Mutating a minibinder against an Mrr-like N-terminal domain

The starting design is a 66-residue minibinder with three helices and a C-terminal tail. It lies against a Chloroflexota protein containing a restriction system Mrr-like N-terminal domain. All structures here are computed, and every effect described rests on a prediction of interface quality rather than a measurement.

Target sequence: MESYRFGCTPVSAYRKPLLRALMELGGSAHKNKVFDRVGAIMKDTLTEDDYQKNHEYPYSRRVRRGEHIQWRQNAAWQSHKMVEEGLLKSTSPKGVLEITEAGRLTFLEIMASNTSSPETEQP

Starting binder: PSNFERAEEILEELIERMKKDPSFSIYDLIKAFRERVREFIPDSNSPEYQEILDELMPLVPTEDNF

This is the structural model for those sequences.
């Protein structure tokens, strides 16, 4: 079976841009604003496949195209994983993403790693 | 059936429930999905478990429910 994510940016790649977007937006913002900023941050990373209409899995295993953009669905899934991880709040108002203290610390750790070791390994 | 096929069957069931029951949210779906998949992939940190989630969860038909 061919992957529905073929050609798309990996889900995990949205972790850092999501944290960055939230920090830039003051720690809390409606998800549309967060994803708009994520898309801007990742403009040179997102692929043609990322911009296609999303795959949706309705009844009977027949996957079809939906009404949303694929990369935004992938980023939304990553954001939910970050809620479960404790980096984003689970009690935010509907449609609002909000960073936790753990999320802020994780972002600062990422930024420190990038500045002190910008290229430590290449295959 | 493969673990991926088992997970797809579970997802179909949960999507149908979400469409029929207004009180069953996408968060309820994700929680139930994780619990059901752990019955045959008990280590949720395994690459197989994570790949199943990353492949299938973005397919949930939503109107901004994440």
């Amino acid at each position: 079976m061919e992957s529905y994510r073929f050609g798309c940016t990996p889900v995990s790649a949205y972790r850092k841009p999501l944290l960055r977007a939230l920090m830039e937006l003051g720690g809390s913002a409606h998800k549309n604003k967060v994803f708009d900023r994520v898309g801007a941050i990742m403009k040179d990373t997102l692929t043609e496949d990322d911009y296609q209409k999303n795959h949706e899995y309705p009844y009977s295993r027949r996957v079809r195209r939906g009404e949303h953009i694929q990369w935004r669905q992938n980023a939304a899934w990553q954001s939910h994983k970050m809620v479960e991880e404790g980096l984003l709040k689970s009690t935010s108002p509907k449609g609002v993403l909000e960073i936790t203290e753990a999320g802020r610390l994780t972002f600062l750790e990422i930024m420190a790693s990038n500045t002190s070791s910008p290229e430590t390994e290449q295959p | 059936p493969s673990n991926f096929e088992r997970a797809e069957e579970i997802l179909e069931e949960l999507i149908e429930r979400m469409k029929k029951d207004p009180s069953f949210s996408i968060y309820d779906l994700i929680k139930a999905f994780r619990e059901r998949v752990r019955e045959f992939i008990p280590d949720s940190n395994s690459p197989e478990y994570q790949e199943i989630l990353d492949e299938l969860m973005p397919l949930v038909p939503t109107e901004d429910n994440f």

The binder's third helix runs between the target's N-terminal loop and the helix bearing target Trp77. Its second helix meets target Trp77, His80 and Glu84, while its first rests mainly against target Tyr57. Mutations always refer to the binder, and each design is compared with the parent sequence, the best found up to that point.

The first design carries Val60→Tyr, at a third-helix position that only grazes target Gln73. The mutation seems to leave predicted affinity intact and is not kept. Tyr60 forms a backbone hydrogen bond to target Gln73, but the first helix loses some packing on target Tyr57, so gains and losses may cancel.

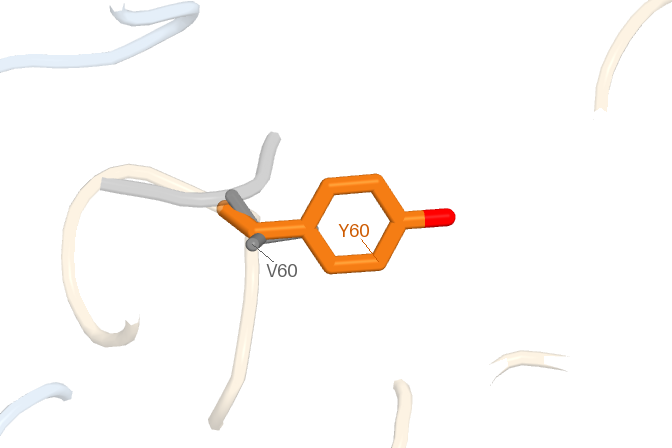
Val60→Tyr, with no target residue near enough to draw; close-ups show old side chains in gray, new ones in orange and target residues in blue. The close-ups each come from a single predicted structure, whose polar contacts are dashed; the text follows the consensus of the predictions, so the two can differ.

Next come Ile15→Leu and Thr62→Ser. Ile15 packs on target Tyr57, and Thr62, in the tail, brushes target His68 and Gln73. This binder is predicted to engage the target far less tightly than the parent sequence does. No reliable pose emerges, and neither mutation can be blamed individually.

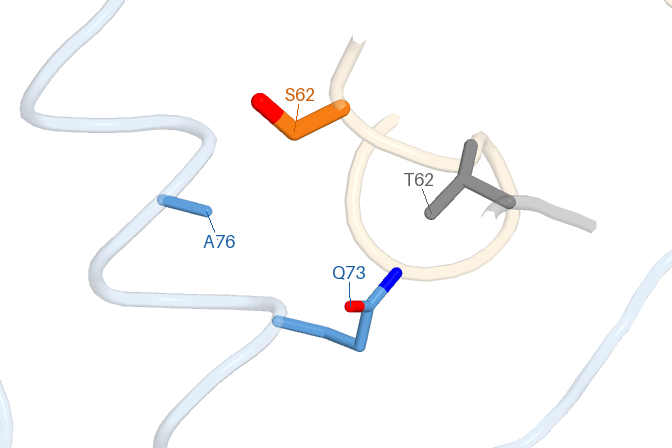
Thr62→Ser laid onto the parent's pose, near target Gln73 and Ala76.

Pro61→Asn replaces a tail residue that packs on target Glu56. With it installed, the binder is expected to be about equivalent, and the parent stays. Asn61 lightly touches target Gln73, Ala76, Trp77 and His80, probably too small and polar to gain much from that surface.

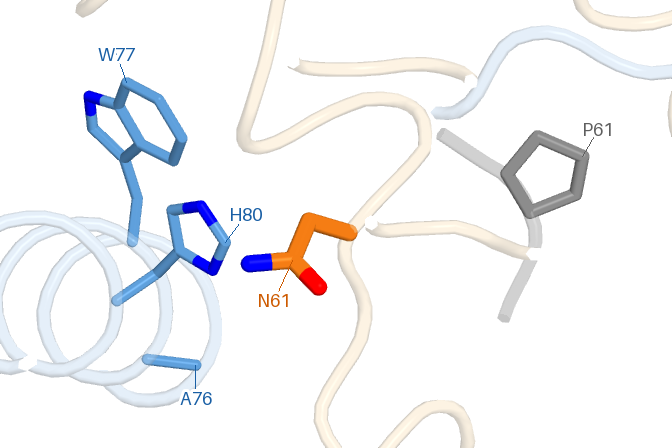
Pro61→Asn near target Ala76, Trp77 and His80, with the old binder laid onto the new pose.

Leu53→Phe and Glu55→Gln both alter the third helix. Leu53 packs on target Trp77, while Glu55 hydrogen-bonds to target Ser3 and the Tyr4 backbone and forms a salt bridge with target Arg5. The variant's predicted affinity falls sharply, and it cannot be placed with confidence. Crowding by the new ring, loss of the charge, or both could be responsible.

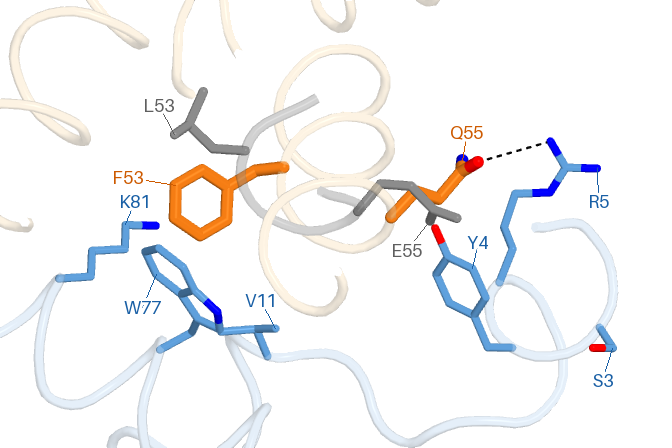
Leu53→Phe and Glu55→Gln, with target Ser3, Tyr4, Arg5, Val11, Trp77 and Lys81.

Met57→Leu changes another residue lying on target Trp77. If it is applied, modelled binding goes down steeply. Leu57 packs on target Val11 and Trp77, but the pose shifts and binder Asp54 loses its contacts with target Arg5, Val11 and Trp77. A branched side chain may fit here less readily than flexible methionine.

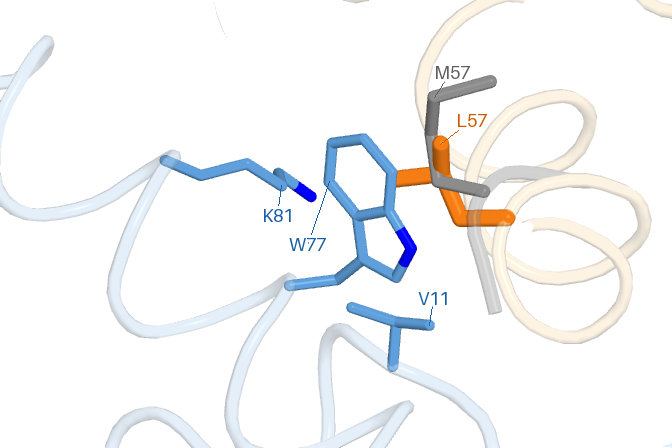
Met57→Leu near target Val11, Trp77 and Lys81, with the old binder laid onto the new pose.

The next design combines Val60→Tyr and Pro61→Phe, replacing the residues beside target Gln73 and Glu56, respectively. Of parent and variant, the better predicted binder is the variant, which becomes the parent sequence. In a shifted pose, Tyr60 packs on target Ser60 and Phe61 on target Ala76, Trp77 and His80, while binder Leu11, Glu12 and Ile15 release target Tyr57. Since Tyr60 alone made little difference, the gain probably comes from Phe61 covering this largely nonpolar patch, perhaps with help from its neighbor.

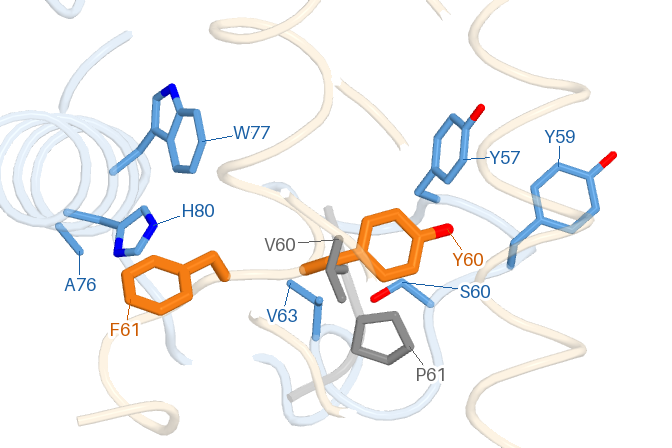
Val60→Tyr and Pro61→Phe near target Ser60, Ala76, Trp77 and His80, with the old binder laid onto the new pose.

Pro58→Asp and Leu59→Val follow. Pro58 packs on target Gln73, Asn74 and Trp77, and Leu59 makes a backbone hydrogen bond to target Ser60. The pair seems to diminish predicted affinity greatly, leaving no dependable pose. A charge may be unwelcome against the tryptophan, and valine suits helices less than leucine does, but the two effects cannot be separated.

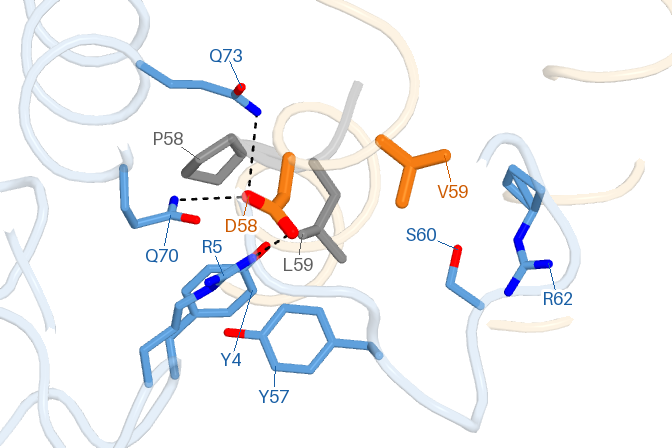
Pro58→Asp and Leu59→Val, with target residues including Tyr57, Ser60 and Gln73.

Glu8→Asp shortens a first-helix residue that now has no stable target contact. The resulting binder is predicted to engage about as tightly as the parent, which is retained. Asp8 forms a salt bridge with target Arg61, but such a pair may be worth little if it remains exposed to water.

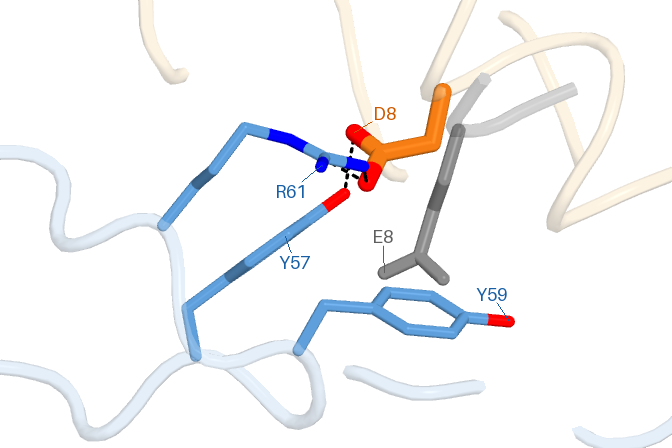
Glu8→Asp near target Tyr57, Tyr59 and Arg61.

Glu12→Arg and Tyr60→Ser are tested together. Glu12 has no lasting contact in this parent, and binder Tyr60 packs on target Ser60. With both installed, the binder is expected to prove far inferior. Neither new residue holds a contact, and binder Glu63 loses a hydrogen bond to target Gln73. Either the charge reversal or the loss of nonpolar bulk could be at fault.

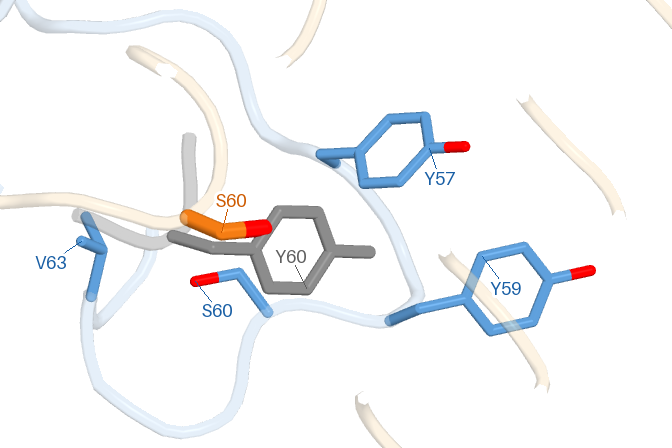
Tyr60→Ser near target Tyr57, Tyr59, Ser60 and Val63.

Glu12→Ile changes that same uncontacted glutamate alone. The variant's computed affinity decreases greatly. Ile12 merely grazes target Arg61, while binder Phe61 leaves target Ala76, Trp77 and His80, and binder Phe66 moves onto the latter two. The displaced ring may account for the loss, though the contacts do not explain how position 12 moves it.

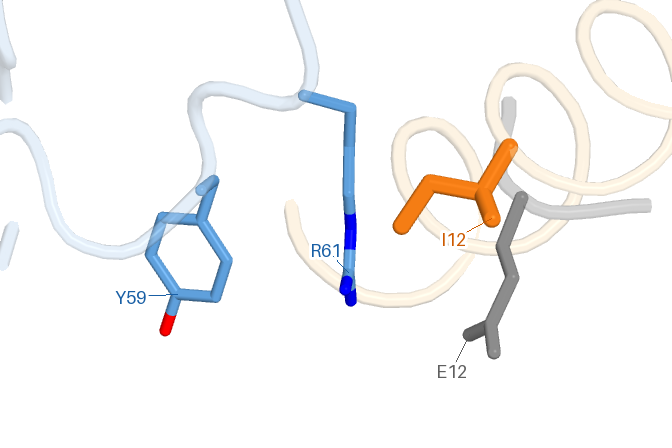
Glu12→Ile near target Tyr59 and Arg61.

Glu63→Asn alters a tail residue that forms a salt bridge with target Arg72 and hydrogen bonds to target Gln73 and the binder-facing Lys31. With this mutation, predicted binding goes down. Asn63 keeps its backbone bond to target Lys31 and reaches target Asn32 and Phe35, but the salt bridge disappears and binder Phe66 leaves target Phe35 and Leu97. The new contacts apparently do not make up for these losses.

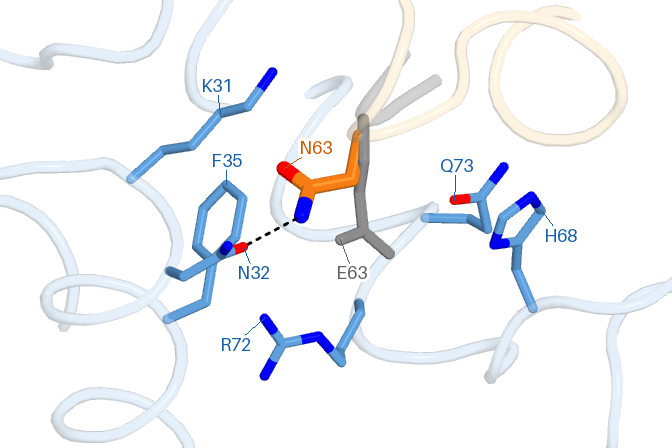
Glu63→Asn, with target Lys31, Asn32, Phe35, Arg72 and Gln73.

Phe61→Gln replaces the ring lying on target Ala76, Trp77 and His80. Of the two sequences, the parent is by far the better predicted binder. The pose shifts, Gln61 only skims target Arg65 and Gln73, and binder Ile30 loses target His80. A flexible amide seems a poor substitute for a broad nonpolar face.

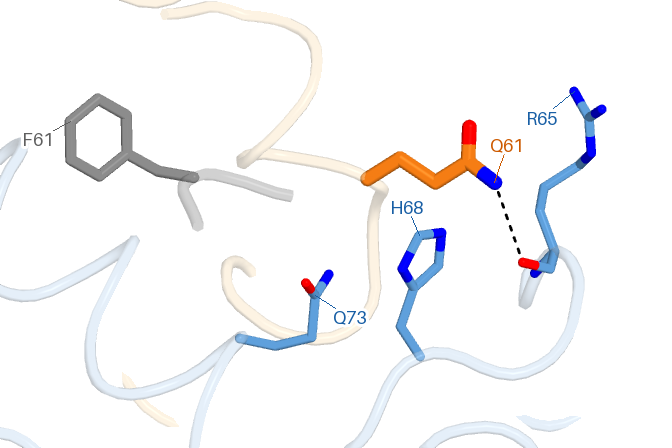
Phe61→Gln near target Arg65, His68 and Gln73, with the old binder laid onto the new pose.

Leu53→Trp and Phe66→Tyr enlarge two residues. Leu53 rests on target Trp77, and Phe66 packs against target Lys31, Phe35, Ala76 and Leu97. Together they seem to reduce predicted affinity severely, and no convincing pose is found. Both designs with an aromatic residue at 53 fare badly, hinting at limited room, but each carries a second mutation.

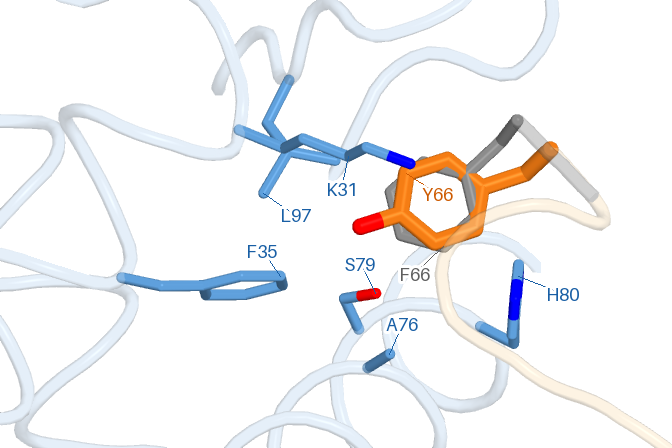
Phe66→Tyr, with target residues including Lys31, Phe35, Ala76 and Leu97.

Tyr60→Ile removes the ring that packs on target Ser60. This binder is predicted to engage the target more tightly than the parent does, and it becomes the parent sequence. Ile60 has no persistent target contact, but binder Pro58 and Phe61 gain backbone hydrogen bonds to target Gln73, while binder Glu63 gives up target Arg72 and Gln73. The benefit is probably indirect, with isoleucine letting its neighbors settle against the target.

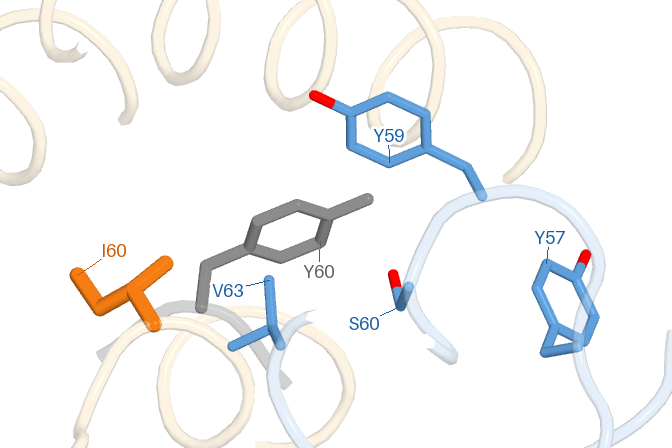
Tyr60→Ile near target Tyr57, Tyr59, Ser60 and Val63.

Phe61→His exchanges rings at a residue that now packs on target Ala76 and Trp77 and bonds through its backbone to target Gln73. With it installed, the binder is expected to be much inferior. His61 keeps the packing but not the hydrogen bond, and binder Phe66 loses target Phe35 and Ala76. A smaller, more polar ring apparently holds the tail less well.

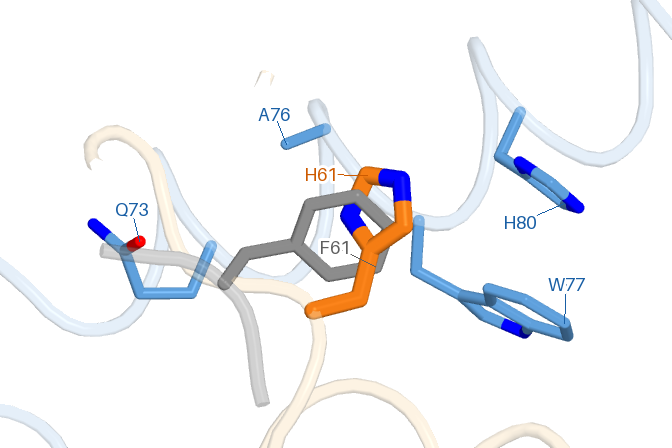
Phe61→His, with target Gln73, Ala76, Trp77 and His80.

Glu12→Gln and Ile30→Leu come next. Glu12 still lacks a stable contact, while Ile30, in the second helix, packs on target Trp77 and His80. The variant's predicted affinity drops substantially. Leu30 keeps both partners and Gln12 packs on target Tyr59, yet binder Phe61 loses target Gln73 and Ala76. Either mutation could be the cause, although every design that removes the negative charge at 12 does poorly.

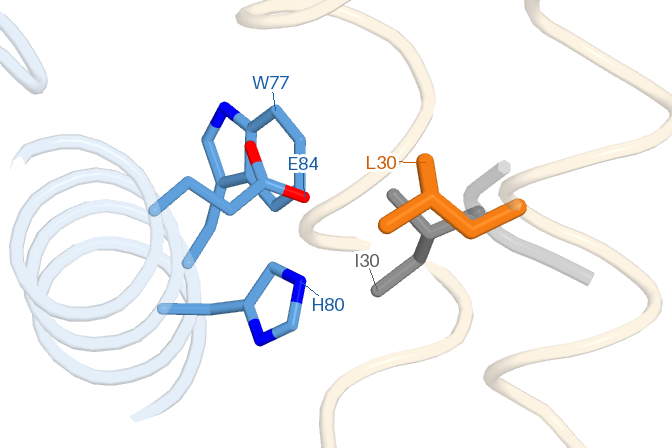
Ile30→Leu near target Trp77, His80 and Glu84.

Phe61→Lys puts a positive charge in place of the ring on target Ala76 and Trp77. If it is applied, modelled binding goes down sharply. Lys61 only brushes target Glu56, His68 and Gln73, and binder Pro58 loses its backbone bond to target Gln73. As with glutamine, the likely cost is leaving the nonpolar patch uncovered.

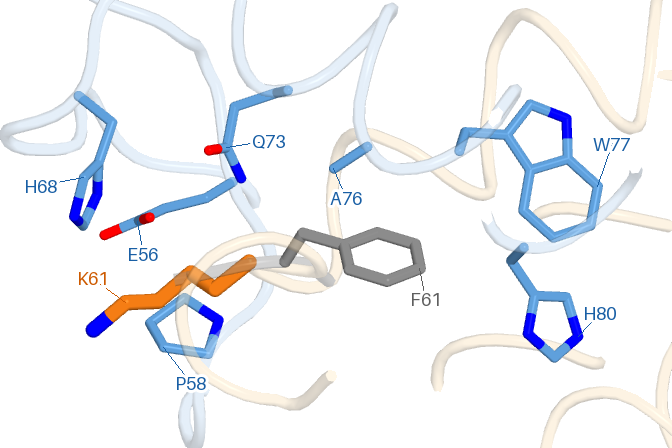
Phe61→Lys, with target residues including Glu56, His68, Gln73, Ala76 and Trp77.

The best design overall differs from the start by Val60→Ile and Pro61→Phe. It is predicted to bind far better, with a confidently modelled interface.

Final binder: PSNFERAEEILEELIERMKKDPSFSIYDLIKAFRERVREFIPDSNSPEYQEILDELMPLIFTEDNF

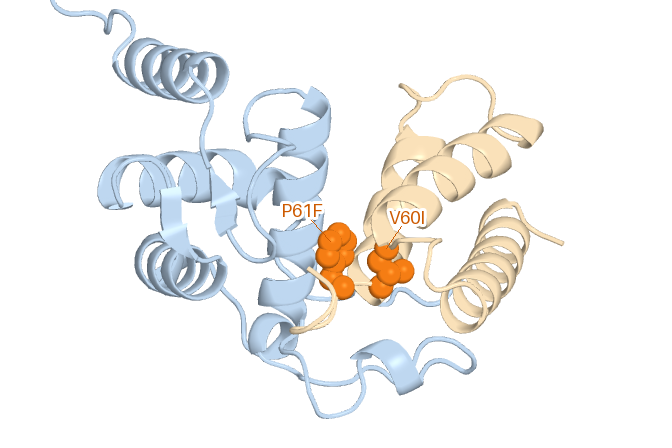
The final complex, with the target in pale blue, the binder in pale orange and the side chains at mutated positions 60 and 61 as orange spheres.

The predictions favor a binder that surrounds target Trp77 with nonpolar side chains, here Ile30, Leu53, Met57, Pro58 and Phe61. Position 61 does best as phenylalanine and position 57 as methionine rather than leucine. Position 60 prefers isoleucine to tyrosine despite making no stable contact. Binder Phe66 covers a second patch at target Phe35, Ala76 and Leu97.

Around this core, the favored design pairs binder Asp54, Glu55 and Arg34 with target Lys81, Arg5 and Glu84, respectively, and offers backbone hydrogen bonds to target Gln73 and Lys31, though these interactions are not tested individually. The predictions argue against replacing Phe61 with polar or charged residues, exchanging Glu63 for asparagine, or disturbing Glu12, and, more tentatively, against aromatic bulk at 53.